Designing a nanobody against macrophage migration inhibitory factor

The target is macrophage migration inhibitory factor from Branchiostoma.

Target sequence: MPSFVLKTNLARSAIPKDFVTETSKLIADILGKPEGYVCVCVEAELLMSYGGTDAPCCIVNLLSIGKLGLEENKSHTAAICEHVKKHLNIPGDRLYVNFHDMARQDVGRDGTTFAR

Starting nanobody: QVQLQESGGGLVQAGGSLRLSCAASGSDFRIIFMGWYRQAPGKEREFVAAIGRDGNTSYRDSVKGRFTISRDNAKNTVYLQMNSLKPEDTAVYYCAALIDTPSSLRMYWGQGTQVTVSS

Backbone model:
């Protein structure tokens, strides 16, 4: 159940056509989870600022049942920052990654939760 | 085409030490981080330790103070010195690296090396 949401003030045309699919693969890779459970959303053309300017920036929210933690999130941040720089040309000091470690009972899919 | 080759696993008694090595080879790549993961039978693969391009290290809490990760940039090689080994450290240890190439940014994995700690 990884859910990755990226909010940016970039124009839609600045988002590569393969960004969503490449992000899905990366998130599956770094969390060690099946890609079939990964959901990626990109919201472009938002009214945003970072540090008092409207230069390119983004906010990333990564939700996961496990595979997050104090030490793991350092590597996840490095991966996400490199990915965003490579594909969106937003430097790592103009973004935040917010990590949300979800309990199984708090995630629903297919008519039920992941709690069993 | 990047390949990771690990070595150094084996059987050791509790309290003993092992040193794992992993070398990355290929052309036209940049390592973002390298590290070690492990998987015991019936359990999920778990993070052990990593070292980034800036030299910053990170460790799973249960190995901190016992394991030390280091690298030799000239050889694109990472090492895991494992001291004061415990039976719960028994697992297959996988070298992993996040590798940037002109065409992709992906995790690469070695084949794994067995570490067995007997009591």
């Amino acid at each position: 159940m990884p859910s990755f949401v990226l909010k940016t003030n970039l124009a839609r045309s600045a988002i590569p056509k393969d960004f969503v699919t490449e992000t899905s693969k990366l998130i599956a890779d770094i969390l060690g989870k099946p890609e079939g459970y990964v959901c990626v959303c990109v919201e472009a053309e938002l009214l945003m600022s970072y540090g008092g300017t409207d230069a390119p920036c983004c906010i990333v929210n990564l939700l996961s049942i496990g595979k997050l933690g104090l030490e793991e999130n350092k590597s996840h941040t490095a991966a996400i920052c490199e990915h965003v720089k490579k594909h969106l040309n937003i430097p790592g000091d103009r973004l935040y990654v917010n990590f949300h470690d979800m309990a199984r009972q708090d995630v629903g899919r297919d008519g039920t939760t992941f709690a069993r | 085409q990047v390949q990771l080759q690990e070595s150094g696993g084996g059987l050791v008694q509790a309290g003993g030490s092992l040193r794992l090595s992993c070398a990355a080879s290929g052309s036209d790549f940049r390592i973002i981080f390298m590290g070690w993961y492990r998987q015991a039978p019936g359990k999920e693969r778990e993070f052990v330790a990593a070292i980034g391009r800036d030299g910053n290290t990170s460790y799973r809490d249960s190995v901190k103070g016992r394991f030390t990760i280091s690298r030799d940039n000239a050889k694109n090689t990472v090492y895991l010195q494992m001291n004061s080994l415990k039976p719960e450290d028994t697992a297959v240890y996988y070298c992993a690296a996040l590798i940037d190439t002109p065409s992709s940014l992906r995790m690469y994995w070695g084949q794994g090396t067995q570490v067995t700690v007997s009591s």

Every structure and every verdict on binding here comes from computation, not from measurement.

Candidate 1. What happens when the nanobody takes the swaps S58Y, Y59R and L98V (numbered sequentially along the chain)? In CDR2, S58 rests against the target's E71 and Y59 makes a backbone hydrogen bond to it. In CDR3, L98 touches target A79. Result: far inferior by the score, so the starting design stays. No reliable binding arrangement is predicted, and the blame cannot be divided among the swaps.

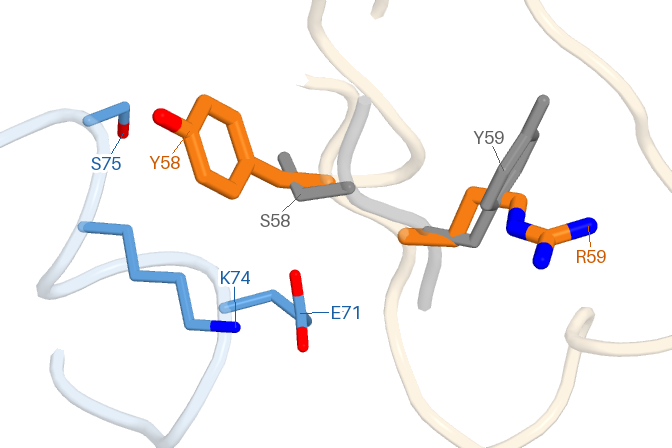
S58Y and Y59R near target E71, K74 and S75, with old side chains in gray, new ones in orange and target residues in blue. Only one of the repeated predictions is pictured each time, with dashes for its possible hydrogen bonds; some don't hold up in repeat predictions, and the text doesn't count them.

Candidate 2. What does S58N do alone? It replaces the small CDR2 serine beside target E71 with a longer amide. Result: by the score, this is far inferior to the starting design. The model cannot place the nanobody with confidence. A small side chain may fit more easily here, though there are no trustworthy contacts to show why.

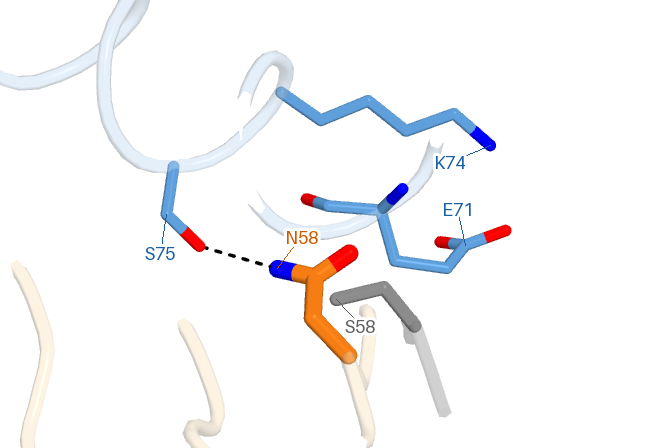
S58N beside target E71, K74 and S75.

Candidate 3. How does CDR3 respond to T101D, P102Q and M107R? T101 has a backbone hydrogen bond to target K86, which P102 only grazes. M107 lies against target D29 and also bonds to it through the backbone. Result: far inferior by the score, and the swaps are dropped. On paper, aspartate near K86 and arginine near D29 pair opposite charges, yet no dependable complex emerges.

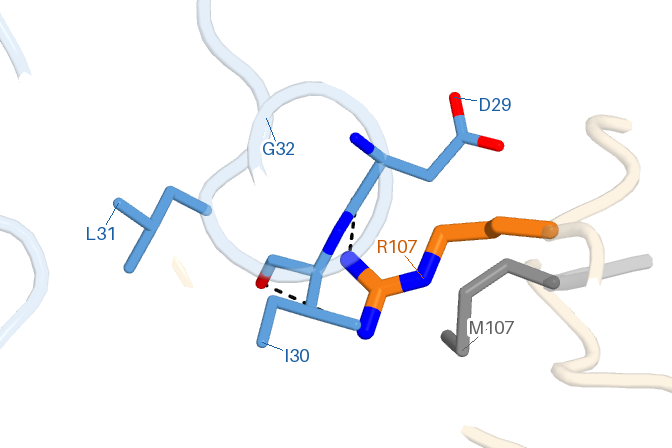
M107R with target D29, I30, L31 and G32.

Candidate 4. What about one swap in each loop, F33Q, S58N and R106I? F33 in CDR1 touches target S75, and S58 touches E71. R106 in CDR3 forms a salt bridge with target E22 while lying against the like-charged K25. Result: the score rates this far inferior, with no convincing placement on the target. S58N has that effect alone in this background, so we learn little about the other two.

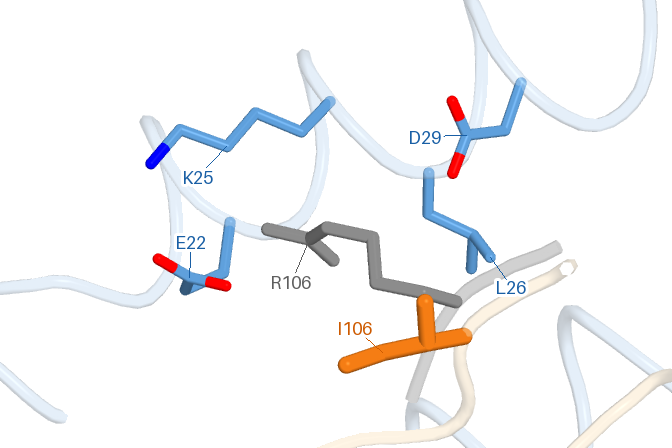
R106I laid onto the earlier design's pose, near target E22, K25, L26 and D29.

Candidate 5. How do I32K, F33K and T101W fare? The CDR1 residues I32 and F33 sit against target E82 and S75, respectively, and T101 has its backbone bond to K86. Result: inferior by a wide margin in the score, and the predicted geometry is uncertain. Turning two neighboring hydrophobic residues into lysines may spoil their packing, but the bulky tryptophan could also be responsible.

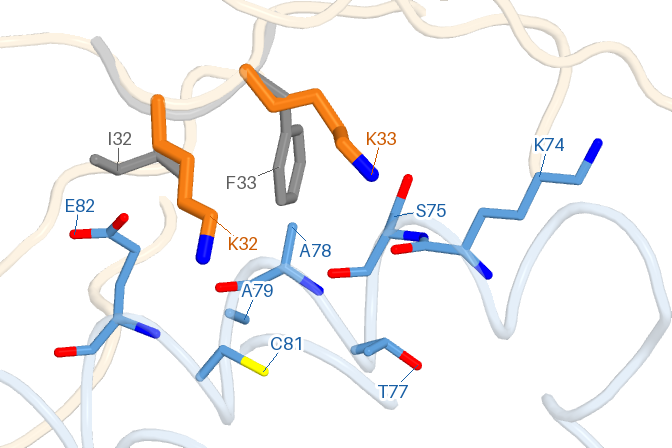
I32K and F33K overlaid on the earlier pose, with target residues including S75, A78, A79 and E82.

Candidate 6. What follows from I32N, S58R and Y59H? These change the CDR1 residue that touches target E82 and both CDR2 residues that meet target E71. Result: the starting design remains far superior by the score. An arginine near a glutamate might be expected to form a salt bridge, but the model finds no firm arrangement in which to check that.

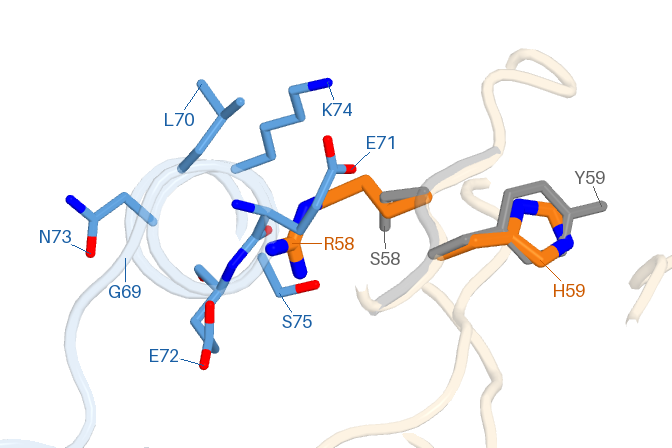
S58R and Y59H on the earlier pose, alongside the target stretch from G69 to S75.

Candidate 7. Where do F33Y, R53S and S58D lead? F33 contacts target S75, R53 in CDR2 makes a salt bridge with target E82, and S58 contacts E71. Result: far inferior by the score, without a credible bound position. Aspartate at 58 could be repelled by the target's E71, although this combination cannot isolate that effect.

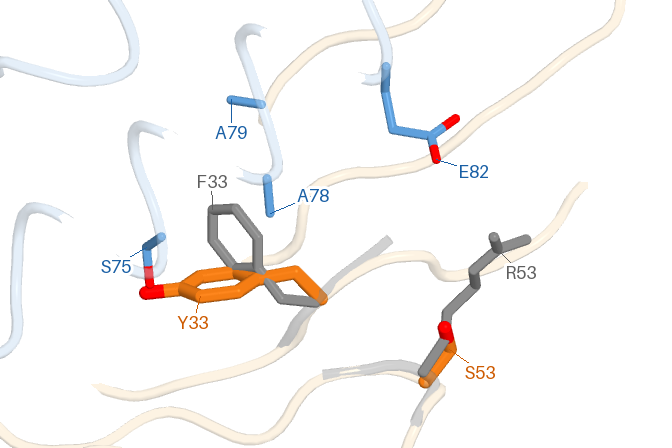
F33Y and R53S superimposed on the earlier pose, with target S75, A78, A79 and E82.

Candidate 8. What is the effect of S58L, Y59H and S104E? S58 and Y59 both meet target E71, while S104 in CDR3 just brushes target K86. Result: this candidate is also far inferior by the score, and the start is still the best design so far. The complex is too uncertain to say whether the new glutamate reaches K86 or which swap does the harm.

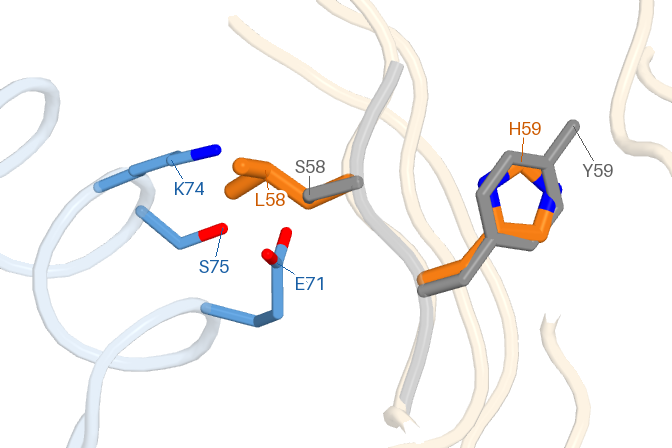
S58L and Y59H placed on the earlier pose, near target E71, K74 and S75.

Candidate 9. What do G52F, R53S and S58N do together in CDR2? G52 has no consistent contact with the target, R53 pairs with target E82, and S58 rests on E71. Result: far superior by the score, and all three swaps are carried forward. F52 lies across target K74, S75 and A78. N58 touches E71 and K74, with hydrogen bonds to K74 and the backbone of E71. S53 has no lasting partner, Y59 loses its bond to E71, and framework F47 leaves target E72. The new ring is a plausible source of the gain, since it covers helix surface that glycine cannot reach, but the swaps are not separated here.

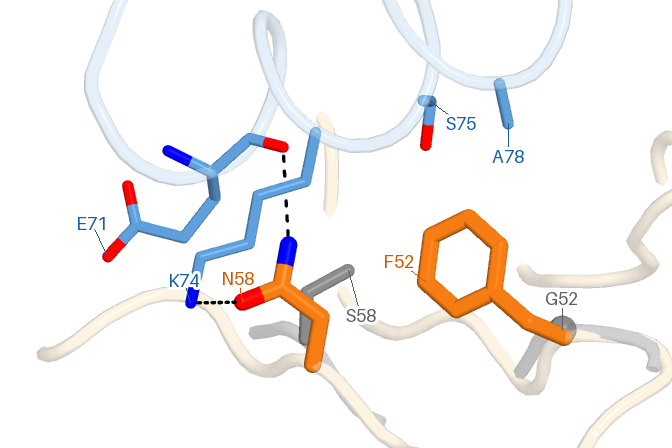
S58N and G52F with target E71, K74, S75 and A78.

Candidate 10. What if F52E puts a negative charge where the ring touches target K74, S75 and A78? Result: far inferior by the score to the best design so far, so F52 stays. The nanobody no longer has a well-defined predicted position. Even with a target lysine nearby, this patch seems to prefer a broad nonpolar surface to a carboxylate, which is costly to shield from water.

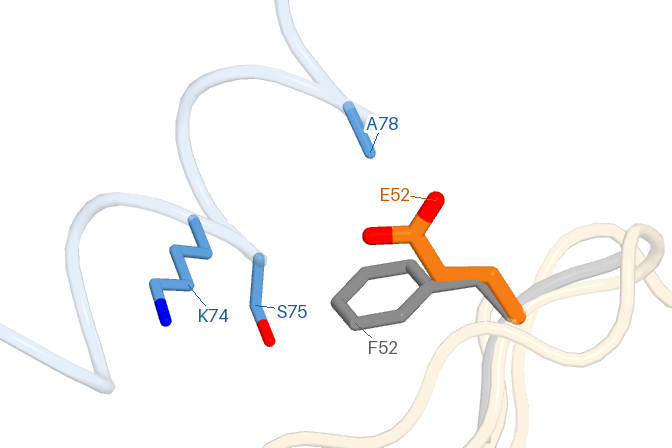
F52E laid onto the earlier pose, beside target K74, S75 and A78.

Candidate 11. How does F52Y compare, adding just a hydroxyl to the ring that meets target K74, S75 and A78? Result: the score finds tyrosine far inferior, and phenylalanine is retained. Y52 hydrogen-bonds to both the side chain and backbone of target S75 and still touches S75 and A78, but it loses K74. Accommodating the hydroxyl may shift the ring, costing more in packing than the new bonds return.

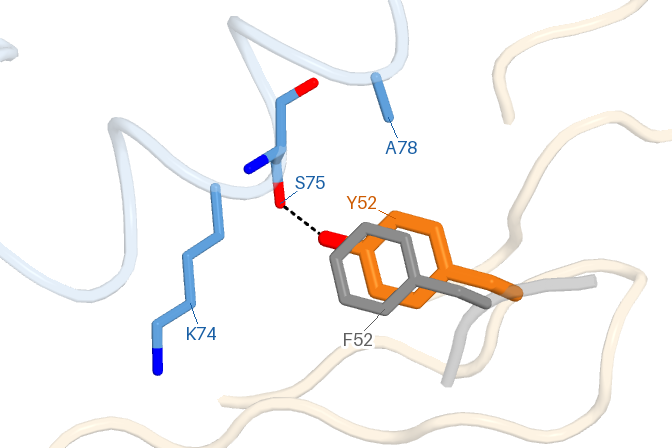
F52Y with target K74, S75 and A78.

Candidate 12. What comes of F33Y, P102G and L105I? In the best design so far, F33 touches target S75 and A78, P102 skims K86, and L105 in CDR3 sits against target L26, E82 and H83. Result: superior by the score, and the three swaps are kept. Y33 rests on S75, I105 adds K86 to the contacts leucine made, and G102 forms a backbone hydrogen bond to K86 as T101 loses its own. The nanobody's D100 now lies against K86 and is no longer close to the like-charged E82. Meanwhile F47 regains target E72, and N58 loses its hydrogen bond to K74. Glycine's flexibility may help CDR3 settle around K86, though no single swap can claim the credit.

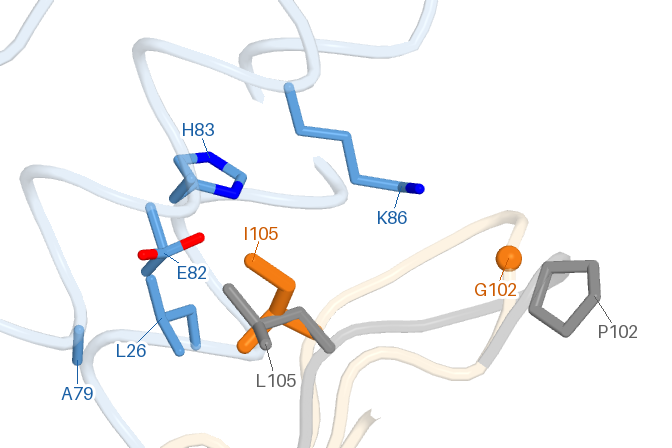
L105I and P102G among target L26, A79, E82, H83 and K86.

Candidate 13. What happens when N58S restores the original serine? N58 currently touches target E71 and K74 and hydrogen-bonds to the backbone of E71. Result: serine is superior by the score, making this the best design so far. S58 merely rests against E71, so the contacts do not explain the gain. The direction agrees with candidate 2, and suggests that candidate 9 advanced despite its asparagine.

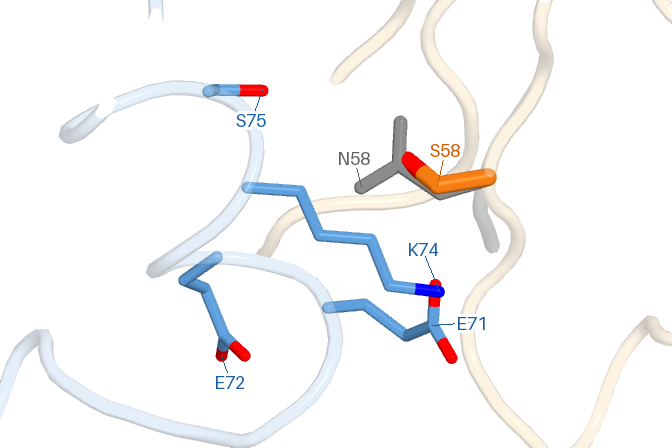
N58S near target E71, E72, K74 and S75.

Candidate 14. How do Y33R, A50S and D100G play out? Y33 now touches target S75 and A78, A50 in CDR2 has only glancing contact with S75, and D100 lies against target K86 in a salt bridge. Result: far inferior by the score, and none is adopted. R33 touches and hydrogen-bonds to S75 but loses A78, S50 scarcely reaches E71, and G100 has no stable contact. Elsewhere, framework E44 loses its salt bridge to target K67, F52 leaves S75, and the nanobody's R30 approaches the like-charged K86. These costs apparently outweigh new packing by L98 on target A78 and I105 on target L26, as well as framework D61 moving clear of E71. Losing the D100 salt bridge is one likely contributor.

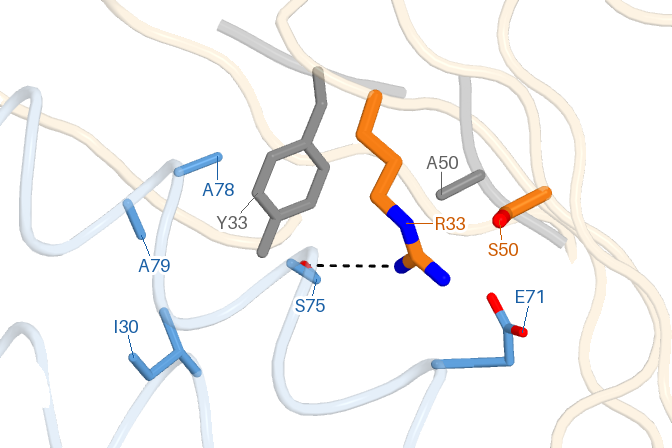
Y33R and A50S with target I30, E71, S75, A78 and A79.

Candidate 15. What does I105V do? It removes one carbon from the CDR3 side chain that meets target E82, H83 and K86. Result: valine is far inferior by the score, so isoleucine stays. V105 touches the same residues, but its neighbor R106 stops packing against target K25 and D29, and M107 loses its backbone bond to D29. The larger side chain may hold the next stretch of the loop in place.

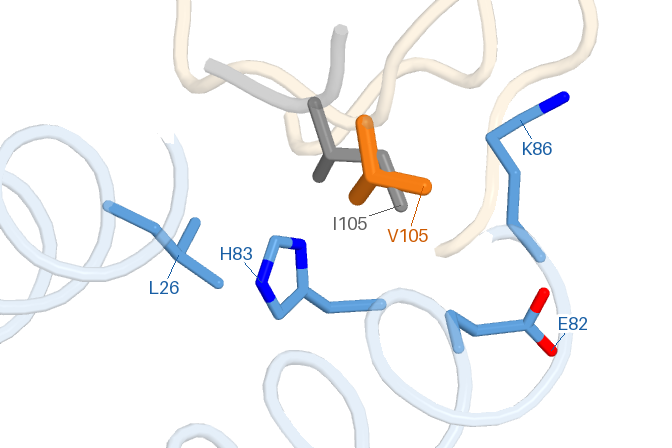
I105V beside target L26, E82, H83 and K86.

Candidate 16. How does R106L fare? At this stage the CDR3 arginine lies along target K25 and D29 and forms a salt bridge with D29. Result: far inferior by the score, and arginine is kept. L106 makes no persistent contact, while M107 loses both its backbone bond to D29 and its contact with target I30. E44 gains packing against target K67, and S58 a hydrogen bond to the backbone of E71, without making up the difference. Arginine's length and charge probably anchor this end of the loop.

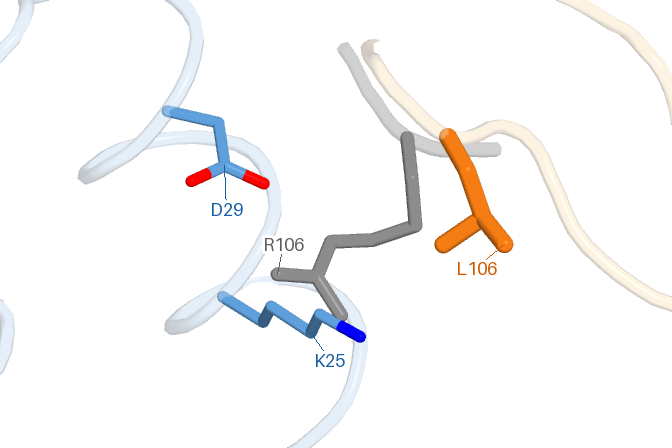
R106L with target K25 and D29.

The best design overall is candidate 13, which differs from the start by F33Y, G52F, R53S, P102G and L105I. It is far superior to the starting design by the score, and its interface is predicted with confidence.

Final nanobody: QVQLQESGGGLVQAGGSLRLSCAASGSDFRIIYMGWYRQAPGKEREFVAAIFSDGNTSYRDSVKGRFTISRDNAKNTVYLQMNSLKPEDTAVYYCAALIDTGSSIRMYWGQGTQVTVSS

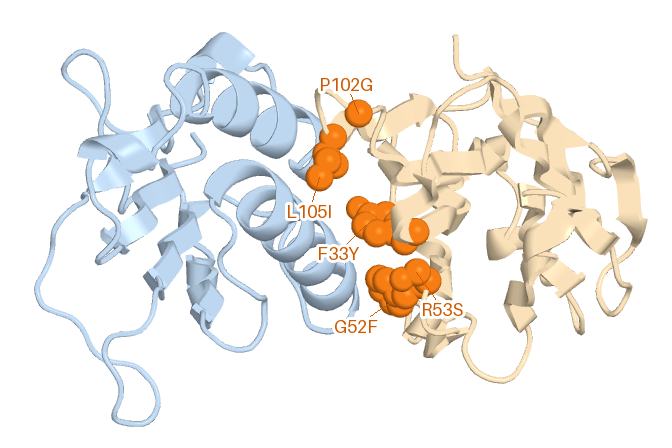
The whole final complex, with the target in pale blue, the nanobody in pale orange and the side chains that differ from the start as orange spheres.

What does this target want from a binder? The predictions favor nonpolar and aromatic packing along the helix that carries its K74, S75, A78 and A79. The nanobody supplies this through F52, Y33 and L98. Position 52 has the clearest evidence, with phenylalanine strongly preferred to both tyrosine and glutamate. Nearby, at position 58, a small serine is favored over asparagine against target E71.

In CDR3, the predictions favor surrounding target K86 with an acidic D100, the backbone at G102 and an isoleucine at 105. They also favor a long, positive R106 paired with target D29, followed by M107 against D29 and I30. Around the edges, the modelled salt bridges from the nanobody's R30, E44 and K64 reach target E82, K67 and E71, respectively, while I32 and F47 add packing, though none of these is tested alone.

For predicted binding, avoid adding polarity at 52, shortening 105 to valine or replacing the arginine at 106 with leucine, and be wary of enlarging 58 or removing the acid at 100. Extra hydrogen bonds are a poor guide by themselves: at both 52 and 58, the predictions favor the residue that does without them.